# Nanobody mutants against a bacterial DUF2493 domain-containing protein

Target sequence: MLINLRSQMKIIVCGSQNYQNQSLLTNALREYTRRHKVSTIVIGTEPGAETMTAEWAMQNGVRLSIIPTDRKVPREHAVIERNKRLIATHHDAKAVLHFVGSEGSEDLCLRALGSNMVVDDVVGAVR

Starting nanobody, numbered sequentially along the chain: EVQLVESGGGLVQPGGSLTLSCAASGFIVSRFLNAWYRQAPGKKRELVAGISPRGRTYYMDSVKGRFTISRDNAKNSVYLQMNSLRAEDTAVYYCATLRRRPTTGTTYKLELLWGQGTLVTVSS

Predicted complex (target, then binder):
Amino acid sequence: MLINLRSQMKIIVCGSQNYQNQSLLTNALREYTRRHKVSTIVIGTEPGAETMTAEWAMQNGVRLSIIPTDRKVPREHAVIERNKRLIATHHDAKAVLHFVGSEGSEDLCLRALGSNMVVDDVVGAVR
Amino acid sequence: EVQLVESGGGLVQPGGSLTLSCAASGFIVSRFLNAWYRQAPGKKRELVAGISPRGRTYYMDSVKGRFTISRDNAKNSVYLQMNSLRAEDTAVYYCATLRRRPTTGTTYKLELLWGQGTLVTVSS
Repeated sequence: MLINLRSQMKIIVCGSQNYQNQSLLTNALREYTRRHKVSTIVIGTEPGAETMTAEWAMQNGVRLSIIPTDRKVPREHAVIERNKRLIATHHDAKAVLHFVGSEGSEDLCLRALGSNMVVDDVVGAVR
Repeated sequence: EVQLVESGGGLVQPGGSLTLSCAASGFIVSRFLNAWYRQAPGKKRELVAGISPRGRTYYMDSVKGRFTISRDNAKNSVYLQMNSLRAEDTAVYYCATLRRRPTTGTTYKLELLWGQGTLVTVSS
């Protein structure tokens, strides 16, 4: 069966390095990719949500694009500098799927919102 | 009912200073992340500065050291102090508050509540 790559979209996944709810994350990714034809998932290299997403994408045959922090940038600035580069590199991404945040992932969400991307925040219960 | 209203924009010479104000109504501004964005003609809207509920601030590189974001909880307001202004700072400046809107399922859509914008022109 031929896949129509022209209708597929690139999304960014980010979240807390302390995110531990693997079943919620995998269910959210499964449901999101059923509703949207996702060709590529963009992540960083942080533990938690981003690492779990990488594992899920490999098991499910979804292409990954990984934007790591720059070792030359001091640690206290590294995530912010990476977020700027990620958004600039993947300005064609259509959405962000955000798993319960940290300061770094919230900064990424702000940059994405300012670039007119849709940002969905995944939580357990709707407030 | 919820609103952000910016004020303080105007014409200023290079090297000058200007203070932008953002008054929030209908919600407590200190409970949310607040930010200033700007949009120059023909360019994309860009993040300028932000302040978190805990008071952590951050800035785009080109304004660091010249601009200061602050918050006055008693006045329910956010400010942007702009010093050493340059021609490239000319833009419409927008106050924004990060909010969550429930969607179907177990997700929220993150959205920015925007003010109307205030024009800053830096020209000799």

All structures and binding effects described here came from computation, not from experiment.

## The CDR3 strand

The first mutant combined Thr107→Ser and Lys109→Ala in the binder's CDR3. Thr107 had rested on target Val122, while Lys109 had lain against target Val118 and formed a salt bridge with Asp120. The modelled interaction got much weaker, and the starting design remained the baseline. The mutant could not be placed reliably on the target. Losing a charge pair and some nonpolar surface was a plausible cause, though the two mutations were not separated.

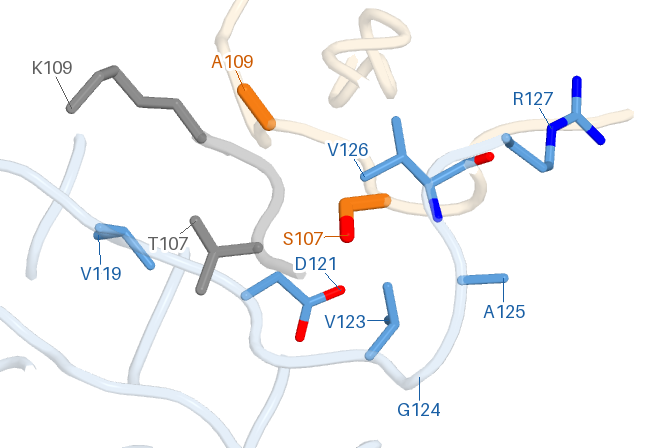
Thr107→Ser and Lys109→Ala overlaid on the earlier pose, with old side chains in gray, new ones in orange and target residues, including Val119, Asp121 and Val123, in blue. Here and below, any dashes link polar atoms that lie close in one sampled model; the discussion ignores those that don't recur across predictions.

Leu98→Phe and Tyr108→Leu came next. Binder Leu98 had packed against target Leu110, and Tyr108 had covered target Val123 and Val126 while pairing its backbone with that of Asp121. By the model, this mutant was less likely to bind, and it was dropped. With no dependable pose, the loss could not be traced to the added bulk at 98 or the missing ring at 108.

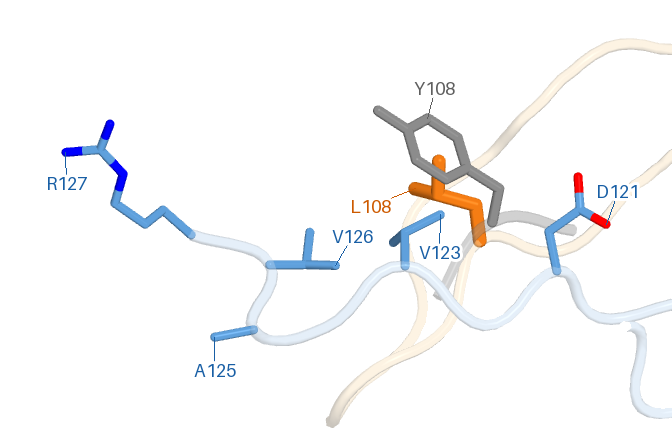
Tyr108→Leu beside target Asp121, Val123 and Val126.

## The helical face and the CDR3 tip

Tyr58→Asn in CDR2 was paired with Thr106→Met in CDR3. Tyr58 had only grazed target Asp107; Thr106 had made a backbone hydrogen bond with target Val123 and rested on Gly124. The pair was predicted to be highly advantageous and became the baseline. Asn58 packed against target Ile80 and hydrogen-bonded to Arg111, whereas Met106 hardly reached Val123 and Gly124. Binder Leu33 also gained contact with target Glu106 and Asp107, and binder Ala35 with target Leu110, suggesting a closer fit against the helix.

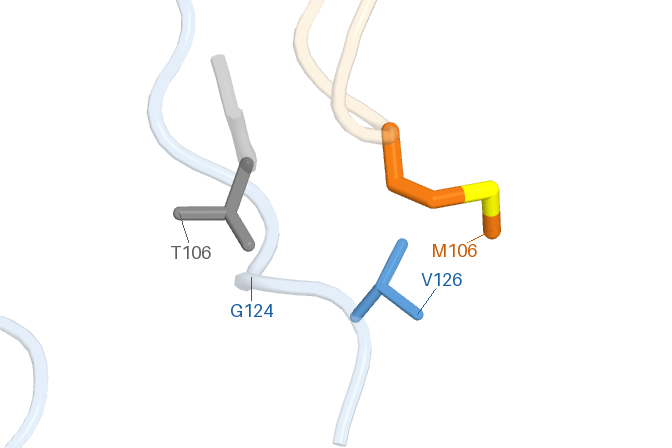
Thr106→Met near target Gly124 and Val126, with the old binder overlaid on the new pose.

Met106→Thr then reversed one of those mutations, replacing the methionine that skimmed target Val123 and Gly124. The modelled interaction was essentially unchanged, so the baseline kept Met106. Threonine recovered the backbone bond to Val123. Because this mutant differed from the start only by Asn58, it assigned the preceding gain to that residue.

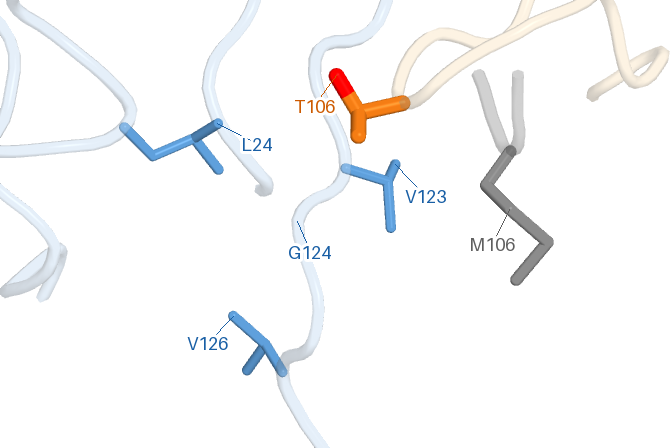
Met106→Thr among target Leu24, Val123, Gly124 and Val126.

Another mutant carried Leu33→Val in CDR1 with Thr107→Ser. Leu33 had spanned target Glu106, Asp107 and Leu110, while Thr107 in this baseline only brushed target Asp121, Val123 and Gly124. The combination was predicted to be damaging and was set aside. Ser107 touched target Val122, but Val33 held only Leu110. Binder Ala35, Arg54 and Leu98 lost contacts with the helix, although Arg56 gained packing on target Glu103. Valine may have been too short, but Ser107 could also have contributed.

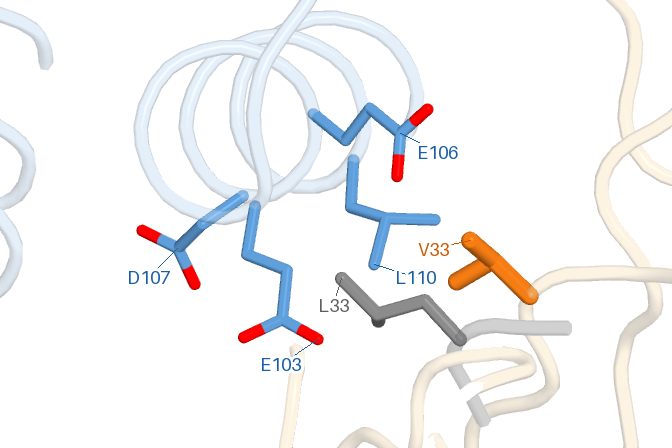
Leu33→Val facing target Glu103, Glu106, Asp107 and Leu110.

Met106→Ile put a branched side chain where methionine had lightly touched target Val123 and Gly124. The model found binding about equally likely, and the baseline stood. Isoleucine merely grazed Val123, consistent with a side chain that contributed little.

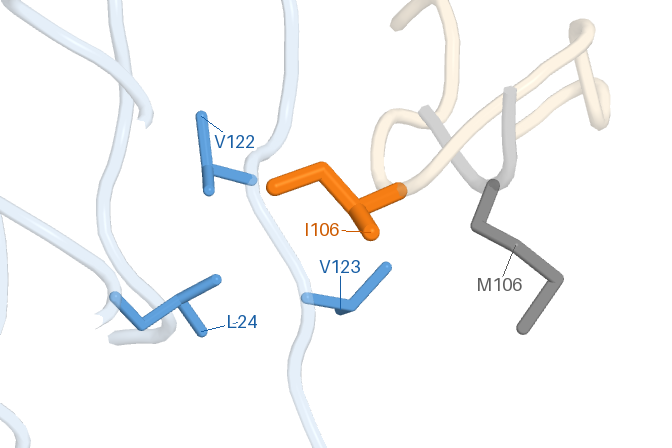
Met106→Ile near target Leu24, Val122 and Val123, with the old binder overlaid on the new pose.

Leu98→Phe was then tried alone, at a leucine that in this baseline leaned on target Glu106. The modelled interaction became far weaker, and leucine stayed. No trustworthy pose emerged, but a rigid aromatic ring was probably too large for the space against the helix. This mutation might therefore have contributed to the earlier loss with Tyr108→Leu.

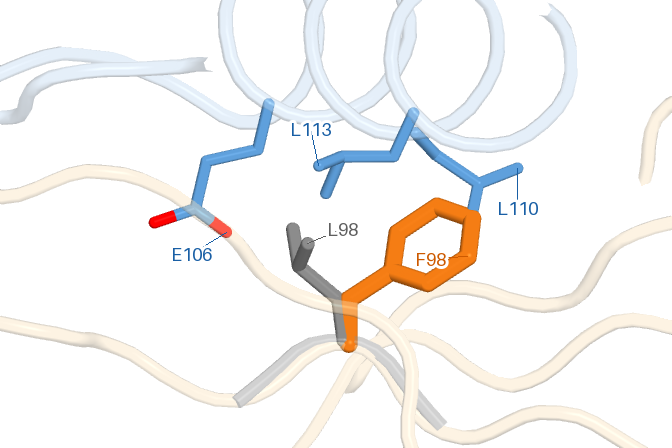
Leu98→Phe overlaid on the earlier pose, beside target Glu106, Leu110 and Leu113.

## CDR2 and the acidic patch

Pro53→Lys introduced a positive charge where the binder's proline had made only glancing contact with target Glu103. This mutant was more likely to bind, by the model, and became the baseline. Lys53 formed a salt bridge with target Glu106. Binder Leu33 lost its packing on target Asp107, and binder Arg54 its backbone hydrogen bond to Glu103. A long, positive side chain apparently suited this acidic stretch of helix well enough to outweigh those losses.

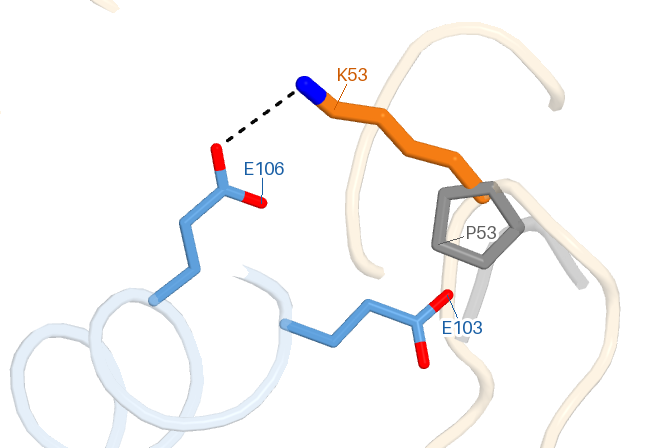
Pro53→Lys beside target Glu103 and Glu106.

## The tip and flank of CDR3

Met106→Thr was repeated in the Lys53 background, where Met106 had rested on target Gly124 and shared a backbone hydrogen bond with it. The mutation was predicted to be tolerated, with no clear gain, and was not adopted. Thr106 only brushed target Val123. Contacts at this tip seemed able to shift at little cost.

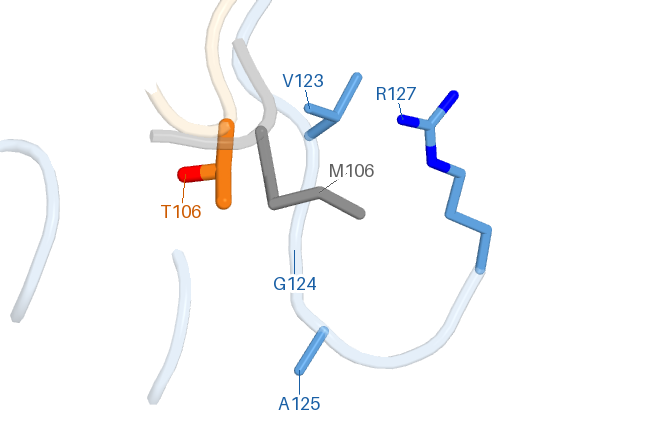
Met106→Thr with target Val123, Gly124, Ala125 and Arg127.

Glu111→Tyr replaced a binder glutamate that had scarcely reached target Leu113. The modelled interaction got stronger, and Tyr111 was carried forward. Tyrosine touched Leu113 just as lightly, so the contacts did not explain the improvement.

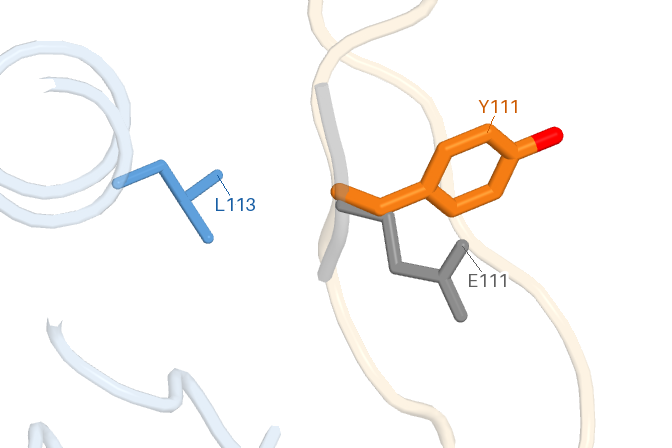
Glu111→Tyr next to target Leu113.

## The helical face and surrounding loops

Asn58→Trp was combined with Arg100→Lys. Asn58 had packed against target Ile80 and hydrogen-bonded to Arg111, and binder Arg100 had formed a salt bridge with target Asp121. The pair was predicted to be severely damaging, leaving the baseline as it was. Trp58 instead hydrogen-bonded to target Asp107 and lay against Leu110, while Lys100 hardly reached Asp121. Binder Ala35 and Arg54 lost packing, and the Tyr59 backbone lost its bond to target Lys84. Both mutations removed a polar link, so either could have been responsible.

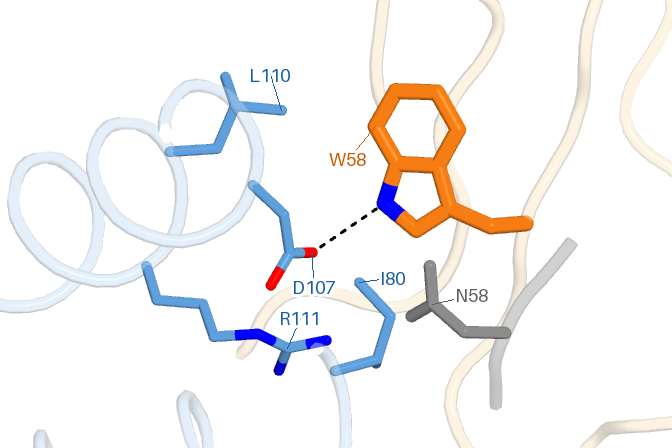
Asn58→Trp among target Ile80, Asp107, Leu110 and Arg111.

Arg31→Asp in CDR1 was tested with Met106→Thr. Arg31 had no lasting contact with the target, and Met106 had only skimmed target Val123. Binding was about as likely as before, by the model, and neither mutation was kept. Asp31 likewise found no steady partner, while Thr106 made a backbone bond with Val123 and rested on Gly124. The charge reversal probably mattered little because it lay outside the interface.

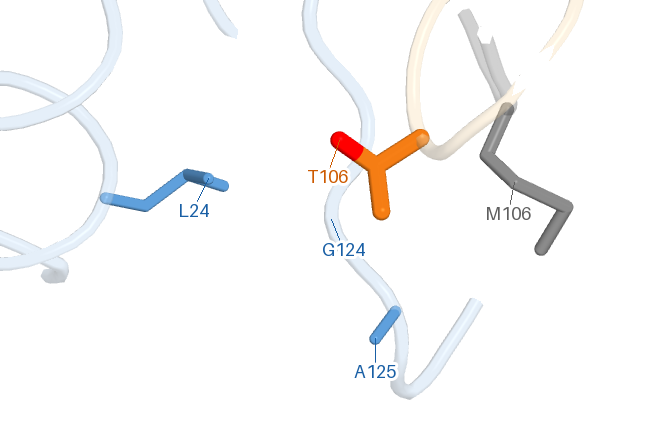
Met106→Thr near target Leu24, Gly124 and Ala125.

Leu33→Asn and Asn58→Tyr followed. In this baseline Leu33 had covered target Glu106, Asp107 and Leu110, and Asn58 had engaged target Ile80 and Arg111. The modelled interaction weakened, and the mutant was discarded. Asn33 traded leucine's packing for a hydrogen bond to Glu106; Tyr58 kept Ile80 but lost the bond to Arg111. The salt bridge from binder Lys64 to target Glu81 also disappeared, as did packing of binder Leu112 on target Leu110. Less nonpolar cover at 33 and more bulk at 58 were both plausible causes.

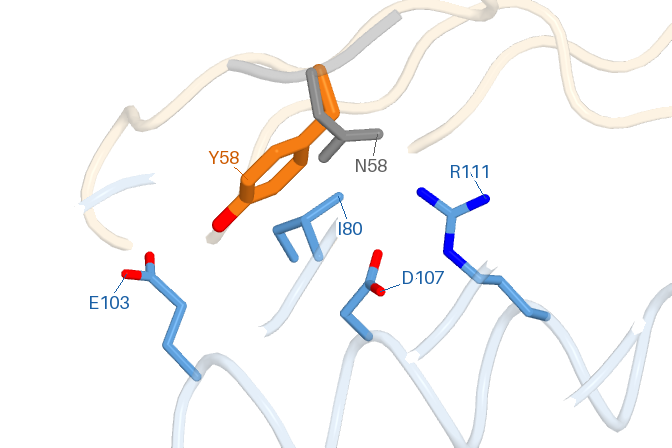
Asn58→Tyr with target Ile80, Glu103, Asp107 and Arg111.

Asn58→Trp was then made on its own, again replacing the asparagine that contacted target Ile80 and Arg111. By the model, this mutant was much less likely to bind, so Asn58 stayed. Tryptophan packed against target Ile80 and Asp107 and hydrogen-bonded to the latter, but the Arg111 bond was gone, along with binder Lys64's salt bridge to target Glu81. Trp58 was thus enough for a large loss without Lys100. Together with the tyrosine results, this suggested that the site favored a small polar residue able to bond to Arg111 over an aromatic ring.

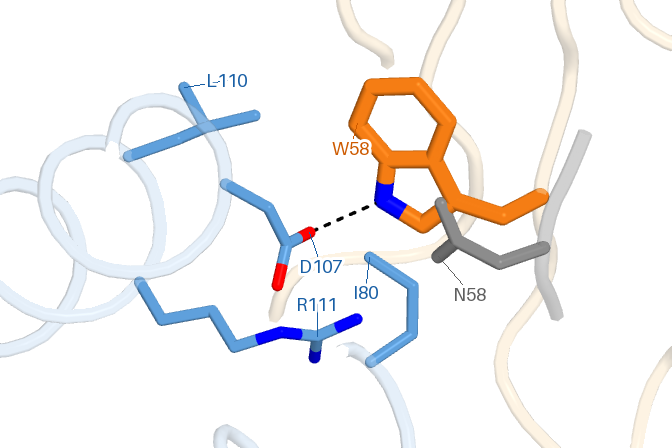
Asn58→Trp facing target Ile80, Asp107, Leu110 and Arg111.

## CDR3 and the target's C-terminal tail

Gly105→Pro was paired with Met106→Thr. Binder Gly105 had no consistent target contact, and Met106 had just grazed target Val123. The pair was predicted to be advantageous and became the baseline. Pro105 made a backbone hydrogen bond with target Val126, and Thr106 did so with Val123 and Gly124. Binder Pro102 and Tyr108 settled against Val126, and Tyr108 bonded to the backbone of target Arg127, although binder Lys109 lost its packing on Asp120. Proline may have stiffened the loop in a shape matching the tail. Thr106 had been neutral before, which pointed toward Pro105, but proline was never tested alone and the two may have cooperated.

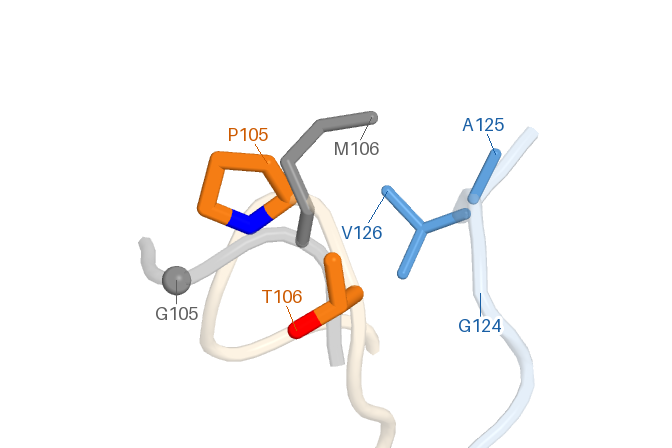
Gly105→Pro and Met106→Thr along target Gly124, Ala125 and Val126.

Tyr108→Arg replaced the binder tyrosine that had covered target Val123 and Val126, bonded to the Arg127 backbone and paired its own backbone with Asp121. The modelled interaction got weaker, and tyrosine was retained. Arg108 kept the backbone pairing and added a salt bridge to Asp121, but gave up the valines and Arg127. Binder Arg100 gained a salt bridge with target Glu106, while binder Pro102 and Thr107 lost their packing. The new charge pairs apparently could not replace an aromatic ring on this nonpolar patch.

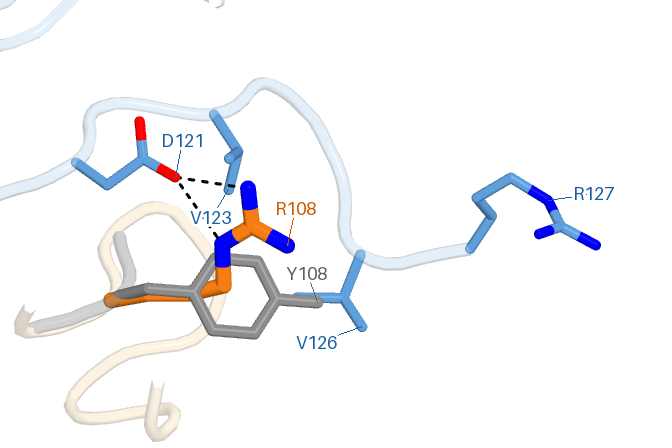
Tyr108→Arg beside target Asp121, Val123, Val126 and Arg127.

## The whole interface

The best design carried Pro53→Lys, Tyr58→Asn, Gly105→Pro and Glu111→Tyr, with position 106 back at its original threonine. Its modelled interaction was far stronger than that of the start, and its interface was predicted with confidence.

Final sequence: EVQLVESGGGLVQPGGSLTLSCAASGFIVSRFLNAWYRQAPGKKRELVAGISKRGRTNYMDSVKGRFTISRDNAKNSVYLQMNSLRAEDTAVYYCATLRRRPTTPTTYKLYLLWGQGTLVTVSS

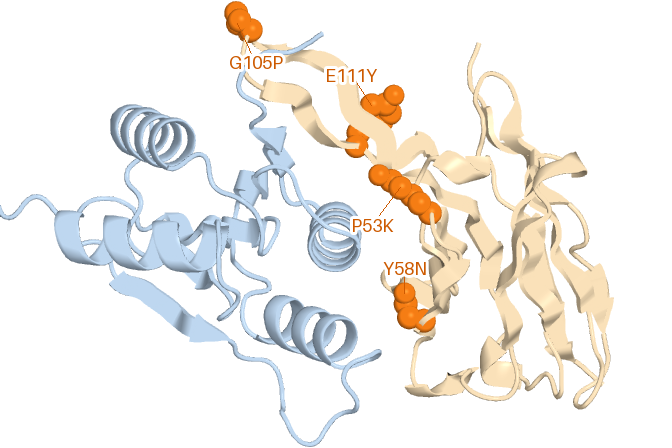
The final complex, with the target in pale blue, the binder in pale orange and side chains that differ from the start as orange spheres.

On the target's helices, the predictions favored a small polar residue at binder position 58, where asparagine reached target Ile80 and Arg111. They also favored positive charge in CDR2, with Lys53 meeting target Glu106 and the unvaried Arg56 meeting Glu103. Leucine was preferred at binder position 98, and probably at 33, where it covered target Leu110.

Along the target's last strand and tail, the favored CDR3 paired backbone to backbone, carried Pro105 with Thr106, and laid aromatic Tyr108 across target Val123 and Val126. Binder Arg100 and Lys109 matched target Asp121 and Asp120, though neither was tested alone. Tyrosine was preferred at binder position 111 for reasons the contacts left open, while positions 31 and 106 tolerated the changes tried.

The predictions argued against aromatic bulk at binder positions 58 and 98, and against trading the ring at 108 for a charge. Less certainly, because these mutations came in pairs, they also disfavored a shorter or polar residue at 33 and trimming Thr107 and Lys109.